# Walking the Interface of a Bacterial Antidote Protein

## The starting design and how it sat

The target was a putative addiction module antidote protein from bacteria, a family whose members typically neutralise a partner toxin.

Target sequence: MKRTKSFRKSLIKSLKDPVEAAGYLNAVLAEGDVALLLEALRDVAEAQRGIARLARRAKLNRANLYQMLSAHGNPRVHSLESVLKAFGLKIGVLPDPKSTHHRKAA

The binder was a 68-residue miniprotein.

Starting binder sequence: MPIGNQRYEDEDGLIMEFKAERNTIIVRADGREYVVKMKTEVTAENLAIMFEVAFRRAELKLEQEAAQ

This is the structural model for those sequences.
């Protein structure tokens, strides 16, 4: 890692790769913070040439997408799926090792 | 299990330092220190991506504080 590169610029560059984007988004999701997730989605959108291009690829209204990814956004699941698909990603569900515990008492 | 330190310098000479211990990442930047508690344990294998997440979490907290 070079001293002449900003940390943010290096992050955005890496997010052009869907594999790197998936890793970043999954690490953010593990933290369970919606505001952080929306920020992370904006980072990936920036790497993928911005919100306007994302809206076209996800077949979403641009104004709605901007509001959805804002600091106070609350995306519908369908909209999130469309955005991730436009990034070349899909939603998956995995067991949570920390939550998969003794549900049965007997 | 060594805990990593990483240092970055941006174009304006601002130095960012990251230190990790178990689930805690300390982010030092711009004369400020942010203690970020992660739900995921930091390891040598995930170190780089965990610093990226902690940085964004610290930035978000700073933005929220400035908005008050």
């Amino acid at each position: 890692m070079k001293r002449t590169k900003s940390f943010r610029k290096s992050l955005i560059k890496s997010l052009k790769d869907p594999v790197e984007a998936a890793g970043y988004l999954n690490a953010v999701l593990a933290e369970g913070d919606v505001a952080l997730l929306l920020e992370a989605l904006r980072d990936v959108a920036e790497a993928q040439r911005g919100i306007a291009r994302l809206a076209r690829r996800a077949k979403l209204n641009r104004a709605n997408l901007y509001q959805m990814l804002s600091a106070h956004g609350n995306p519908r699941v369908h909209s999130l799926e469309s955005v991730l698909k436009a990034f070349g990603l899909k939603i998956g569900v995995l067991p949570d090792p920390k939550s998969t515990h003794h549900r049965k008492a007997a | 299990m060594p805990i990593g330190n990483q240092r970055y310098e941006d174009e304006d000479g601002l130095i960012m330092e990251f230190k990790a211990e178990r689930n805690t990442i300390i982010v030092r930047a711009d004369g400020r220190e942010y203690v970020v508690k992660m739900k995921t344990e930091v390891t040598a294998e995930n170190l780089a991506i965990m610093f990226e997440v902690a940085f964004r979490r610290a930035e978000l907290k700073l933005e929220q504080e400035a908005a008050q």

What each swap did was inferred from how a structure prediction model judged the interface, so poses and outcomes alike were computed, not measured.

In the starting pose, three binder side chains on neighbouring strands, Tyr8, Met16 and Phe18, gathered around target Phe7. A loop, Met38 to Thr40, lay against target Glu31. One long helix did the rest: Ile49, Glu52 and Val53 lay over target Tyr24, Phe55 touched target Phe7, Arg56 and Arg57 paired with target acids, and Leu60 rested on target Ala35 and Leu36.

## Strand 1, the loop and the helix's charged side

The first round made two swaps, Tyr8 to Glu and Lys37 to Ile. The predicted effect was negative, and the running best stayed as it was. Tyr8 had lain on target Phe7, while Lys37 only grazed target Glu31. The model found no trustworthy placement for the variant, so its new contacts are unknown. A likely factor is that a charged Glu suits an aromatic neighbour less well than Tyr does.

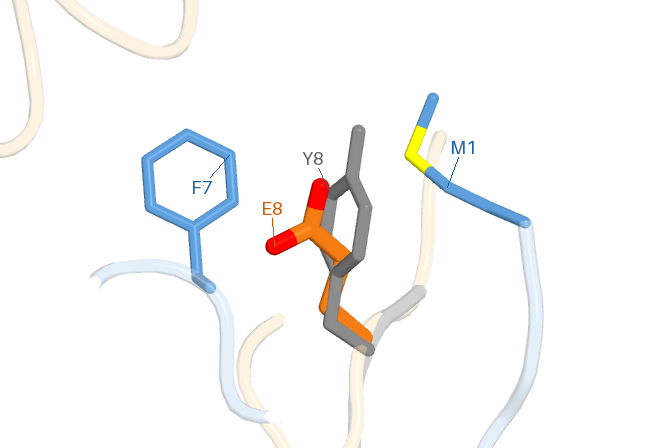
Tyr8 to Glu beside target Met1 and Phe7, with the old binder side chain gray, the new one orange and target residues blue; the variant is laid onto the earlier pose. Throughout, dashed lines are the polar contacts of just the one model drawn; the description keeps to bonds found in a majority of the models.

Next came Met38 to Lys and Thr40 to His, and this pair was a poorer predicted binder. Met38 had rested on target Glu31, and Thr40's backbone had hydrogen-bonded to the same residue. Lysine might have been expected to suit an acid, so the old contacts don't explain the result, and the new pose was too uncertain to help.

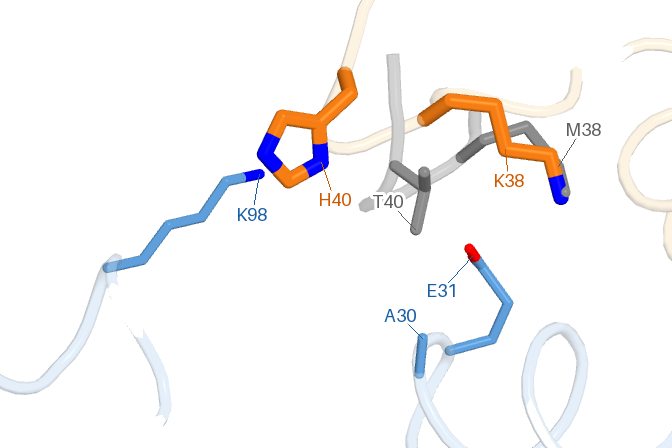
Met38 to Lys and Thr40 to His near target Ala30, Glu31 and Lys98, laid onto the earlier pose.

The following round paired Lys39 to Tyr with Phe55 to Leu. The modelled interface deteriorated. Lys39 had held target Glu31 through both its side chain and its backbone, with another backbone hydrogen bond to target Lys98; Phe55 had covered target Phe7. Tyrosine lacks lysine's positive charge, which may have mattered beside Glu31. Again, the variant's own pose was unreliable.

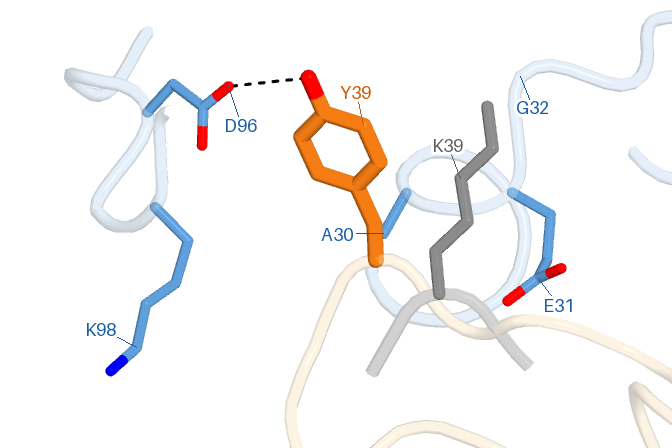
Lys39 to Tyr near target Ala30, Glu31, Gly32, Asp96 and Lys98.

Glu9 to Asp and Arg56 to Pro were then tried together, and were predicted to bind more weakly. Glu9 had only brushed target Thr4 and Ser6. Arg56 had formed salt bridges with target Glu39 and Asp43, despite having target Arg8 nearby. Proline carries no charge, so those salt bridges could not survive, which probably contributed.

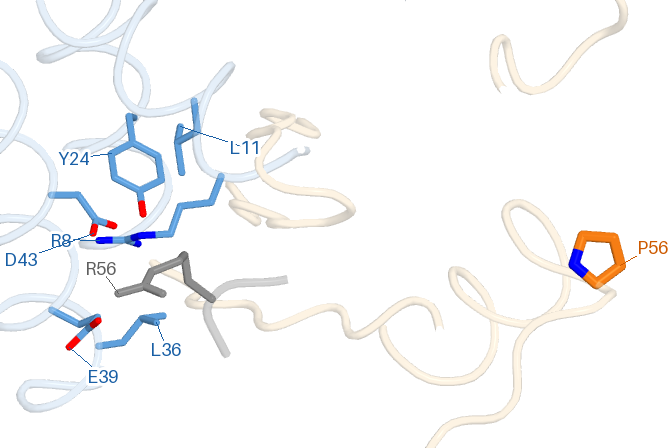
Arg56 to Pro near target Arg8, Leu11, Tyr24, Leu36, Glu39 and Asp43, laid onto the earlier pose.

Glu9 to Arg came with Met38 to Tyr, a combination expected to reduce affinity. The pose was once more unclear. This end of the target is rich in positive charge, including Arg3 and Lys5, so a binder arginine there may have been unwelcome. Tyr38 replaced a methionine that had touched target Glu31, and its share can't be separated.

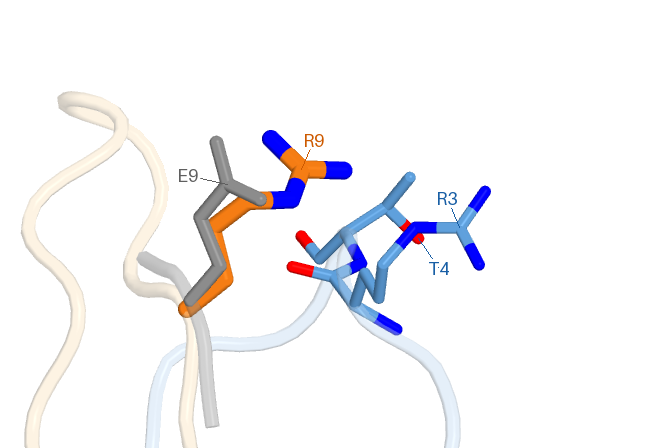
Glu9 to Arg near target Arg3 and Thr4, laid onto the earlier pose.

## The helix over Phe7 and Tyr24

Asn5 to Asp and Ile49 to Thr made up the next round. The predicted effect was strongly positive, and both swaps were carried forward. Residue 5 had no steady target contact before or after. Ile49 had touched target Gly23 and Tyr24; the smaller Thr49 kept only Tyr24. Nearby, Met50 now reached target Ala27 and Arg56 reached Leu36, though Lys39 and Thr40 lost hydrogen bonds in the loop. Better packing by the neighbours may have helped, but the contacts don't settle it.

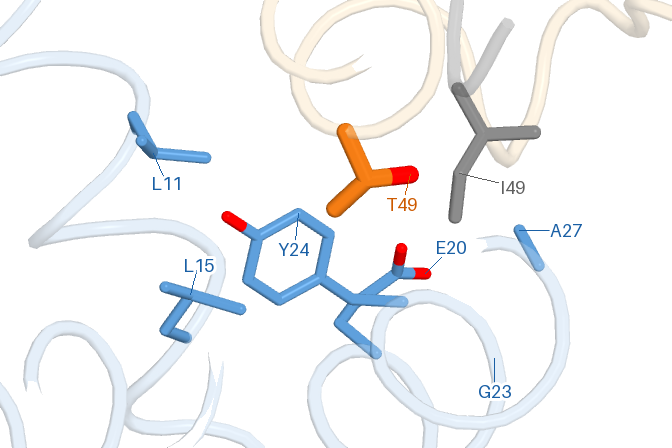
Ile49 to Thr near target Leu11, Leu15, Glu20, Gly23, Tyr24 and Ala27.

On this new running best, Arg56 to Leu was combined with Glu59 to Phe. The pair was a poorer predicted binder, and the pose shifted. Leu56 gained contact with target Ala40 while keeping Leu36 and Glu39, and Phe59 lay against target Arg8. The price was two salt bridges, Arg56 with target Glu39 and Glu59 with target Arg3, a plausible reason for the loss.

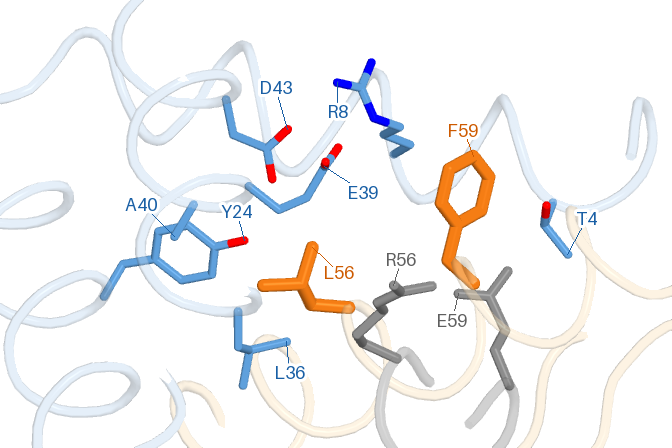
Arg56 to Leu and Glu59 to Phe near target Thr4, Arg8, Tyr24, Leu36, Glu39, Ala40 and Asp43.

Phe51 to Leu and Arg56 to Asn followed, and the modelled interface deteriorated. Leu51 merely skimmed target Phe7, which Phe51 had covered. Asn56 still touched Leu36 and Glu39 and found a hydrogen bond to target Tyr24, but, being uncharged, it gave up the salt bridge with Glu39. Either loss could have contributed.

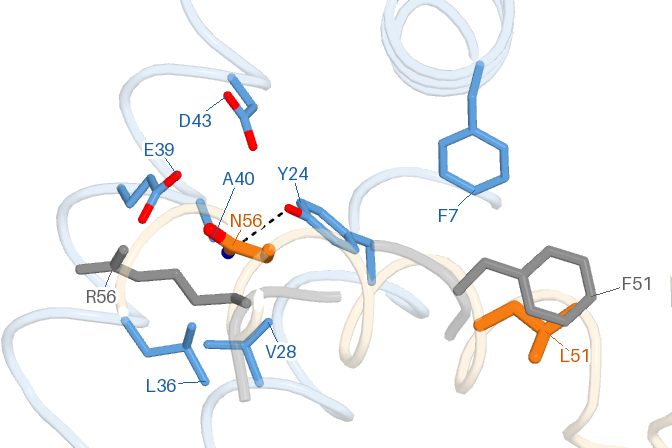
Phe51 to Leu and Arg56 to Asn near target Phe7, Tyr24, Val28, Leu36, Glu39, Ala40 and Asp43.

In the next round, Glu11 became Ser and Glu52 became Tyr. This design was predicted to bind far more tightly, and it became the running best with both swaps. Residue 11 made no steady target contact either way. Glu52 had bridged to target Arg3 but sat near the like-charged Asp43. Tyr52 lay on target Phe7, Ser10, Leu11 and Tyr24, and its side chain hydrogen-bonded to Ser10's backbone. An aromatic ring probably suits this mostly nonpolar patch better than a charge.

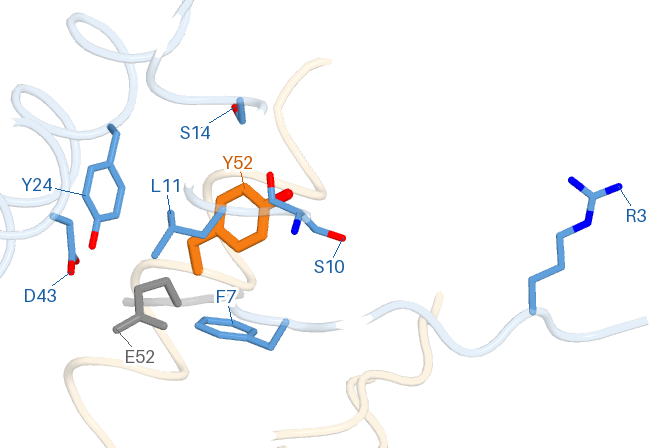
Glu52 to Tyr near target Arg3, Phe7, Ser10, Leu11, Ser14, Tyr24 and Asp43.

## Around Phe7, from strand and helix

Tyr8 to Val and Tyr52 to Trp were tested together, and the expected affinity fell sharply. Val8 kept target Phe7 but lost Lys5. Trp52 covered the same four target residues as Tyr52, without the hydrogen bond to Ser10. The smaller side chain at position 8 and the missing hydrogen bond may both have counted.

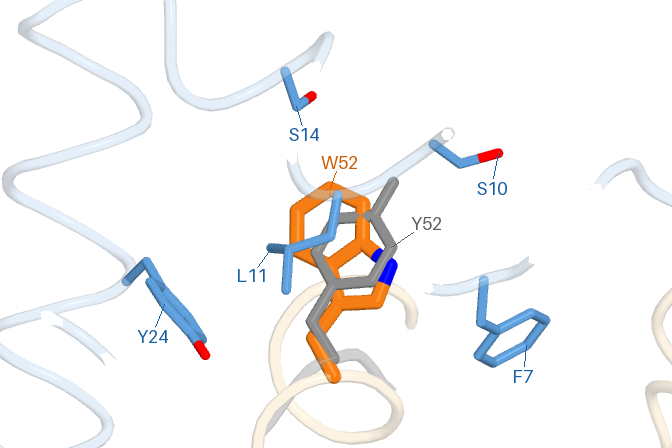
Tyr52 to Trp near target Phe7, Ser10, Leu11, Ser14 and Tyr24.

Tyr8 to Trp was then paired with Arg56 to Val. It came out as a poorer predicted binder. Trp8 touched target Phe7 and Ser10 but not Lys5. Val56 rested on Leu36 and Glu39, yet, lacking charge, it lost the salt bridges to Glu39 and Asp43, a likely cost. Tyr52's hydrogen bond to Ser10 also disappeared.

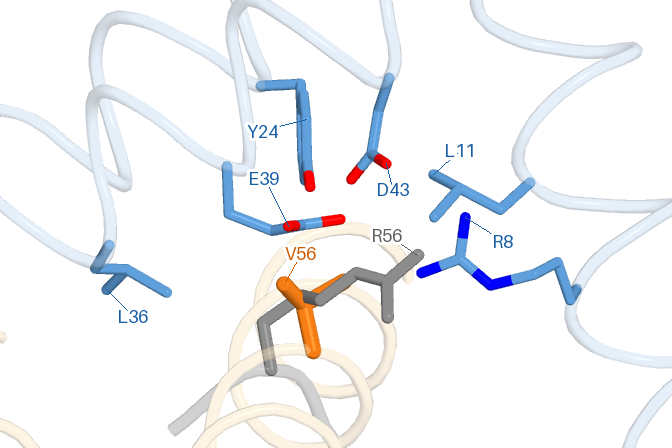
Arg56 to Val near target Arg8, Leu11, Tyr24, Leu36, Glu39 and Asp43.

Met1 to Gln and Glu41 to Lys came next. The modelled interface improved, and both swaps joined the running best. Neither position held a steady target contact before or after, so the contacts give no reason for the gain.

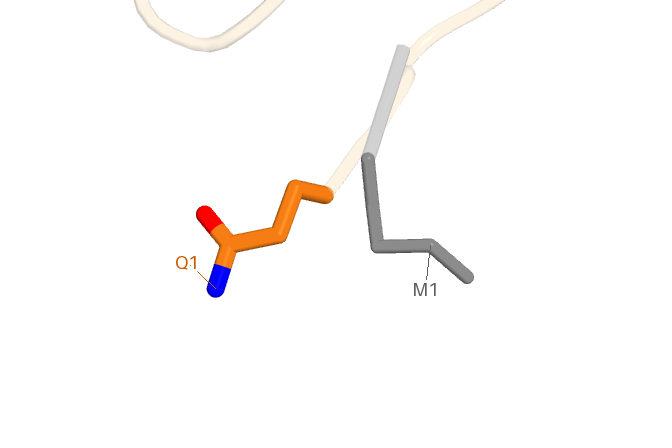
Met1 to Gln, with no target residue close enough to be drawn.

## The strand edge and the far end of the helix

Tyr8 to Ile and Leu60 to Tyr formed the next pair, with a strongly negative predicted effect. Ile8 held target Phe7 but not Lys5, and Tyr60 left target Ala35 for a faint touch on Glu39. The pose moved, and Gln6 and Arg7 lost contacts along the strand. The bulkier Tyr60 may have fitted poorly by small Ala35.

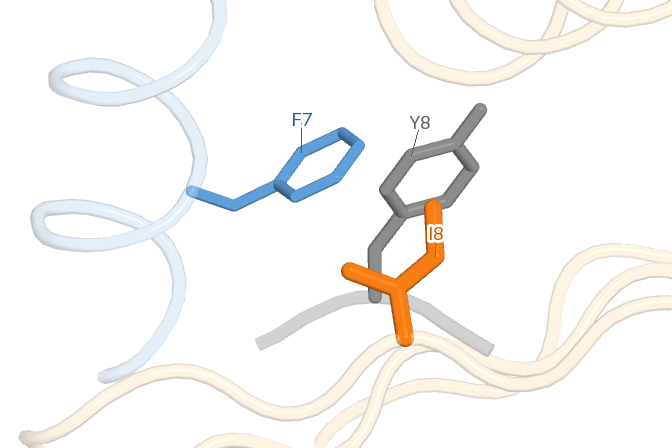
Tyr8 to Ile near target Phe7, with the old binder laid onto the new pose.

Gln6 to Glu accompanied Tyr52 to Glu, and the design was predicted to bind more weakly. Glu6 no longer touched target Lys5. Glu52 still met Phe7, Leu11 and Tyr24 but lost Ser10 altogether. Trading an aromatic for a charge on this patch probably hurt, although the pose shifted too.

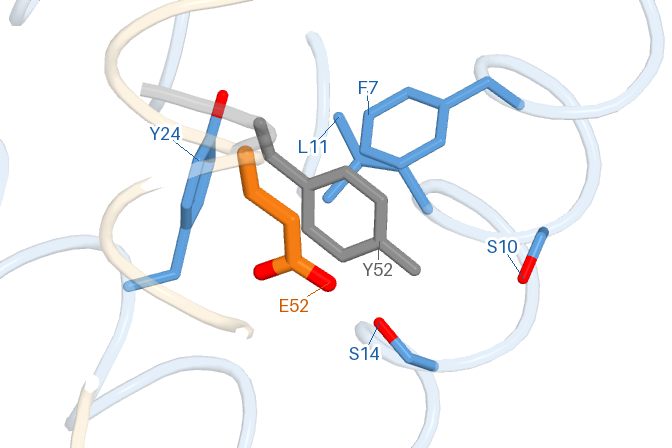
Tyr52 to Glu near target Phe7, Ser10, Leu11, Ser14 and Tyr24.

Another round put Glu back at position 41 in place of Lys and changed Leu60 to Ala. This was expected to reduce affinity. Residue 41 still touched nothing, while Ala60 was apparently too short to keep Leu60's contact with target Ala35. The pose shifted as well, so the two swaps can't be told apart.

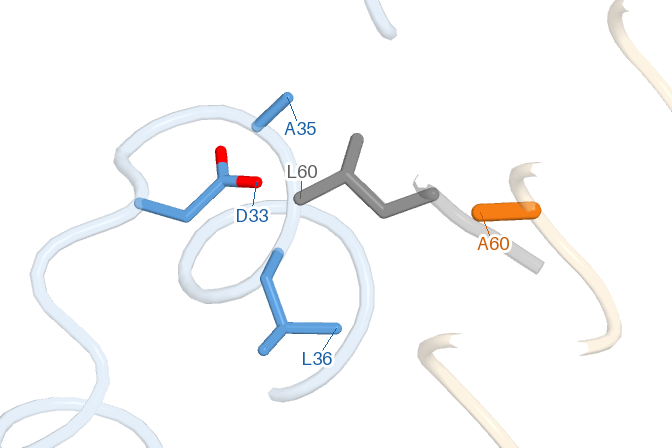
Leu60 to Ala near target Asp33, Ala35 and Leu36.

Glu9 to Val and Phe55 to Lys were then made, and the modelled interface deteriorated badly. Glu9's backbone had hydrogen-bonded with the backbones of target Lys5 and Phe7; Val9 kept only the Lys5 link. Lys55 lost Phe55's contact with Phe7, plausibly because a charged chain suits that ring less than another aromatic.

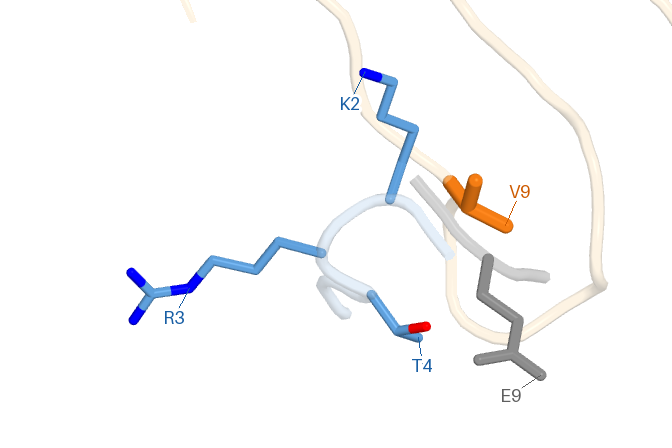
Glu9 to Val near target Lys2, Arg3 and Thr4, with the old binder laid onto the new pose.

## Strand pairing and the helix centre

Arg7 to His and Met16 to Leu came together, giving a poorer predicted binder. Leu16 still covered target Phe7. His7 only grazed Thr4 and lost Arg7's backbone pairing with target Lys5, which may explain part of the drop.

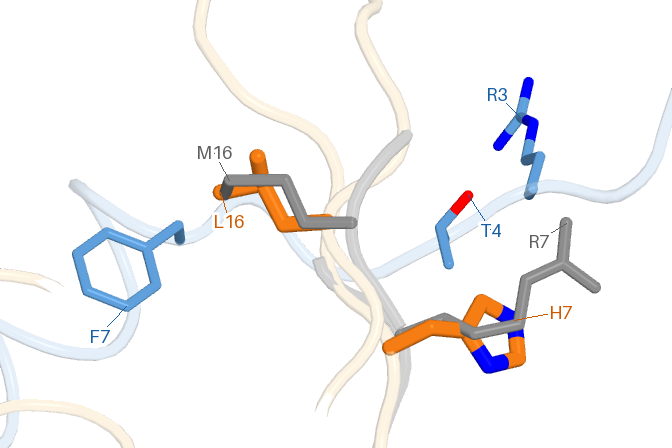
Arg7 to His and Met16 to Leu near target Arg3, Thr4 and Phe7.

Arg7 to Lys was next combined with Val53 to Phe, and predicted binding became much weaker. Val53 had nestled against target Tyr24 and Val28. The much larger Phe53 may not have fitted there, but no dependable pose emerged to show it.

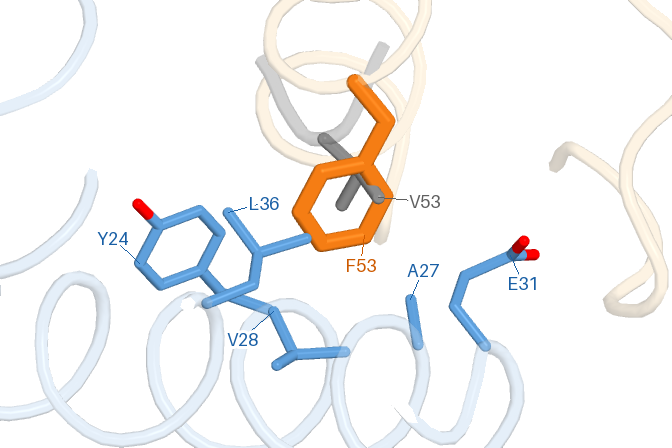
Val53 to Phe near target Tyr24, Ala27, Val28, Glu31 and Leu36.

Finally, Tyr8 to Ile was tried with Glu9 to Asp. The predicted effect was strongly negative. Ile8 again kept Phe7 and lost Lys5, while Asp9 lost both backbone links to the target. The loosened strand pairing probably mattered, though the whole pose had shifted.

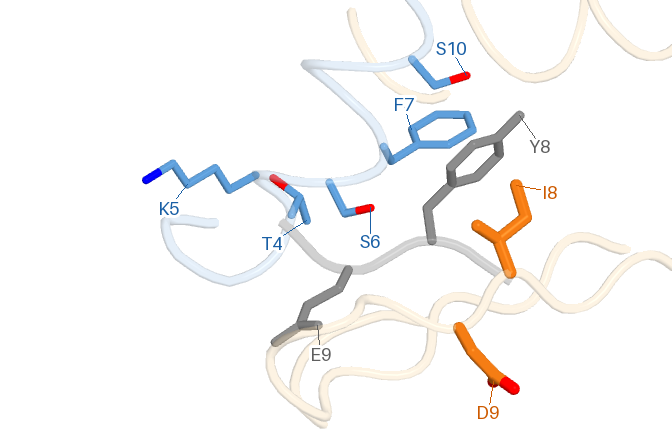
Tyr8 to Ile and Glu9 to Asp near target Thr4, Lys5, Ser6, Phe7 and Ser10.

The best design overall was therefore the one that gained Gln1 and Lys41, on top of Asp5, Thr49, Ser11 and Tyr52. It was a far better predicted binder than the start.

Final binder sequence: QPIGDQRYEDSDGLIMEFKAERNTIIVRADGREYVVKMKTKVTAENLATMFYVAFRRAELKLEQEAAQ

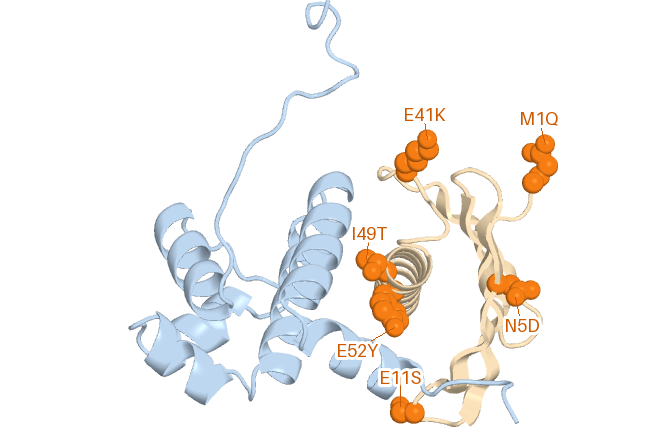
The whole final complex, with the target pale blue, the binder pale orange and the side chains that differ from the start shown as orange spheres.

## What this target wants from a binder

The predictions favor an aromatic cluster around target Phe7. Position 52 did best as Tyr, which also reached Ser10; Glu and Trp both fared worse, though always alongside another swap. Tyr8 lost ground as Glu, Val, Ile or Trp, so neither greasiness nor an aromatic ring alone seemed enough. Phe55 also looked worth keeping.

Strand 1 should stay paired with target Lys5 and Phe7: every change at positions 7 and 9 came with a loss. Over Tyr24, the predictions favor modest side chains, Thr49 and Val53. Near target Glu39 and Asp43, they favor a positive charge: Arg56 lost out as Pro, Leu, Asn and Val. Leu60 appeared to suit Ala35 better than Ala or Tyr, and the loop beside Glu31 was best left alone.

What to avoid, then, is charge against Phe7, uncharged residues at position 56 and bulk at position 53. Because the swaps came in pairs, each of these lessons is a lean, not a proof.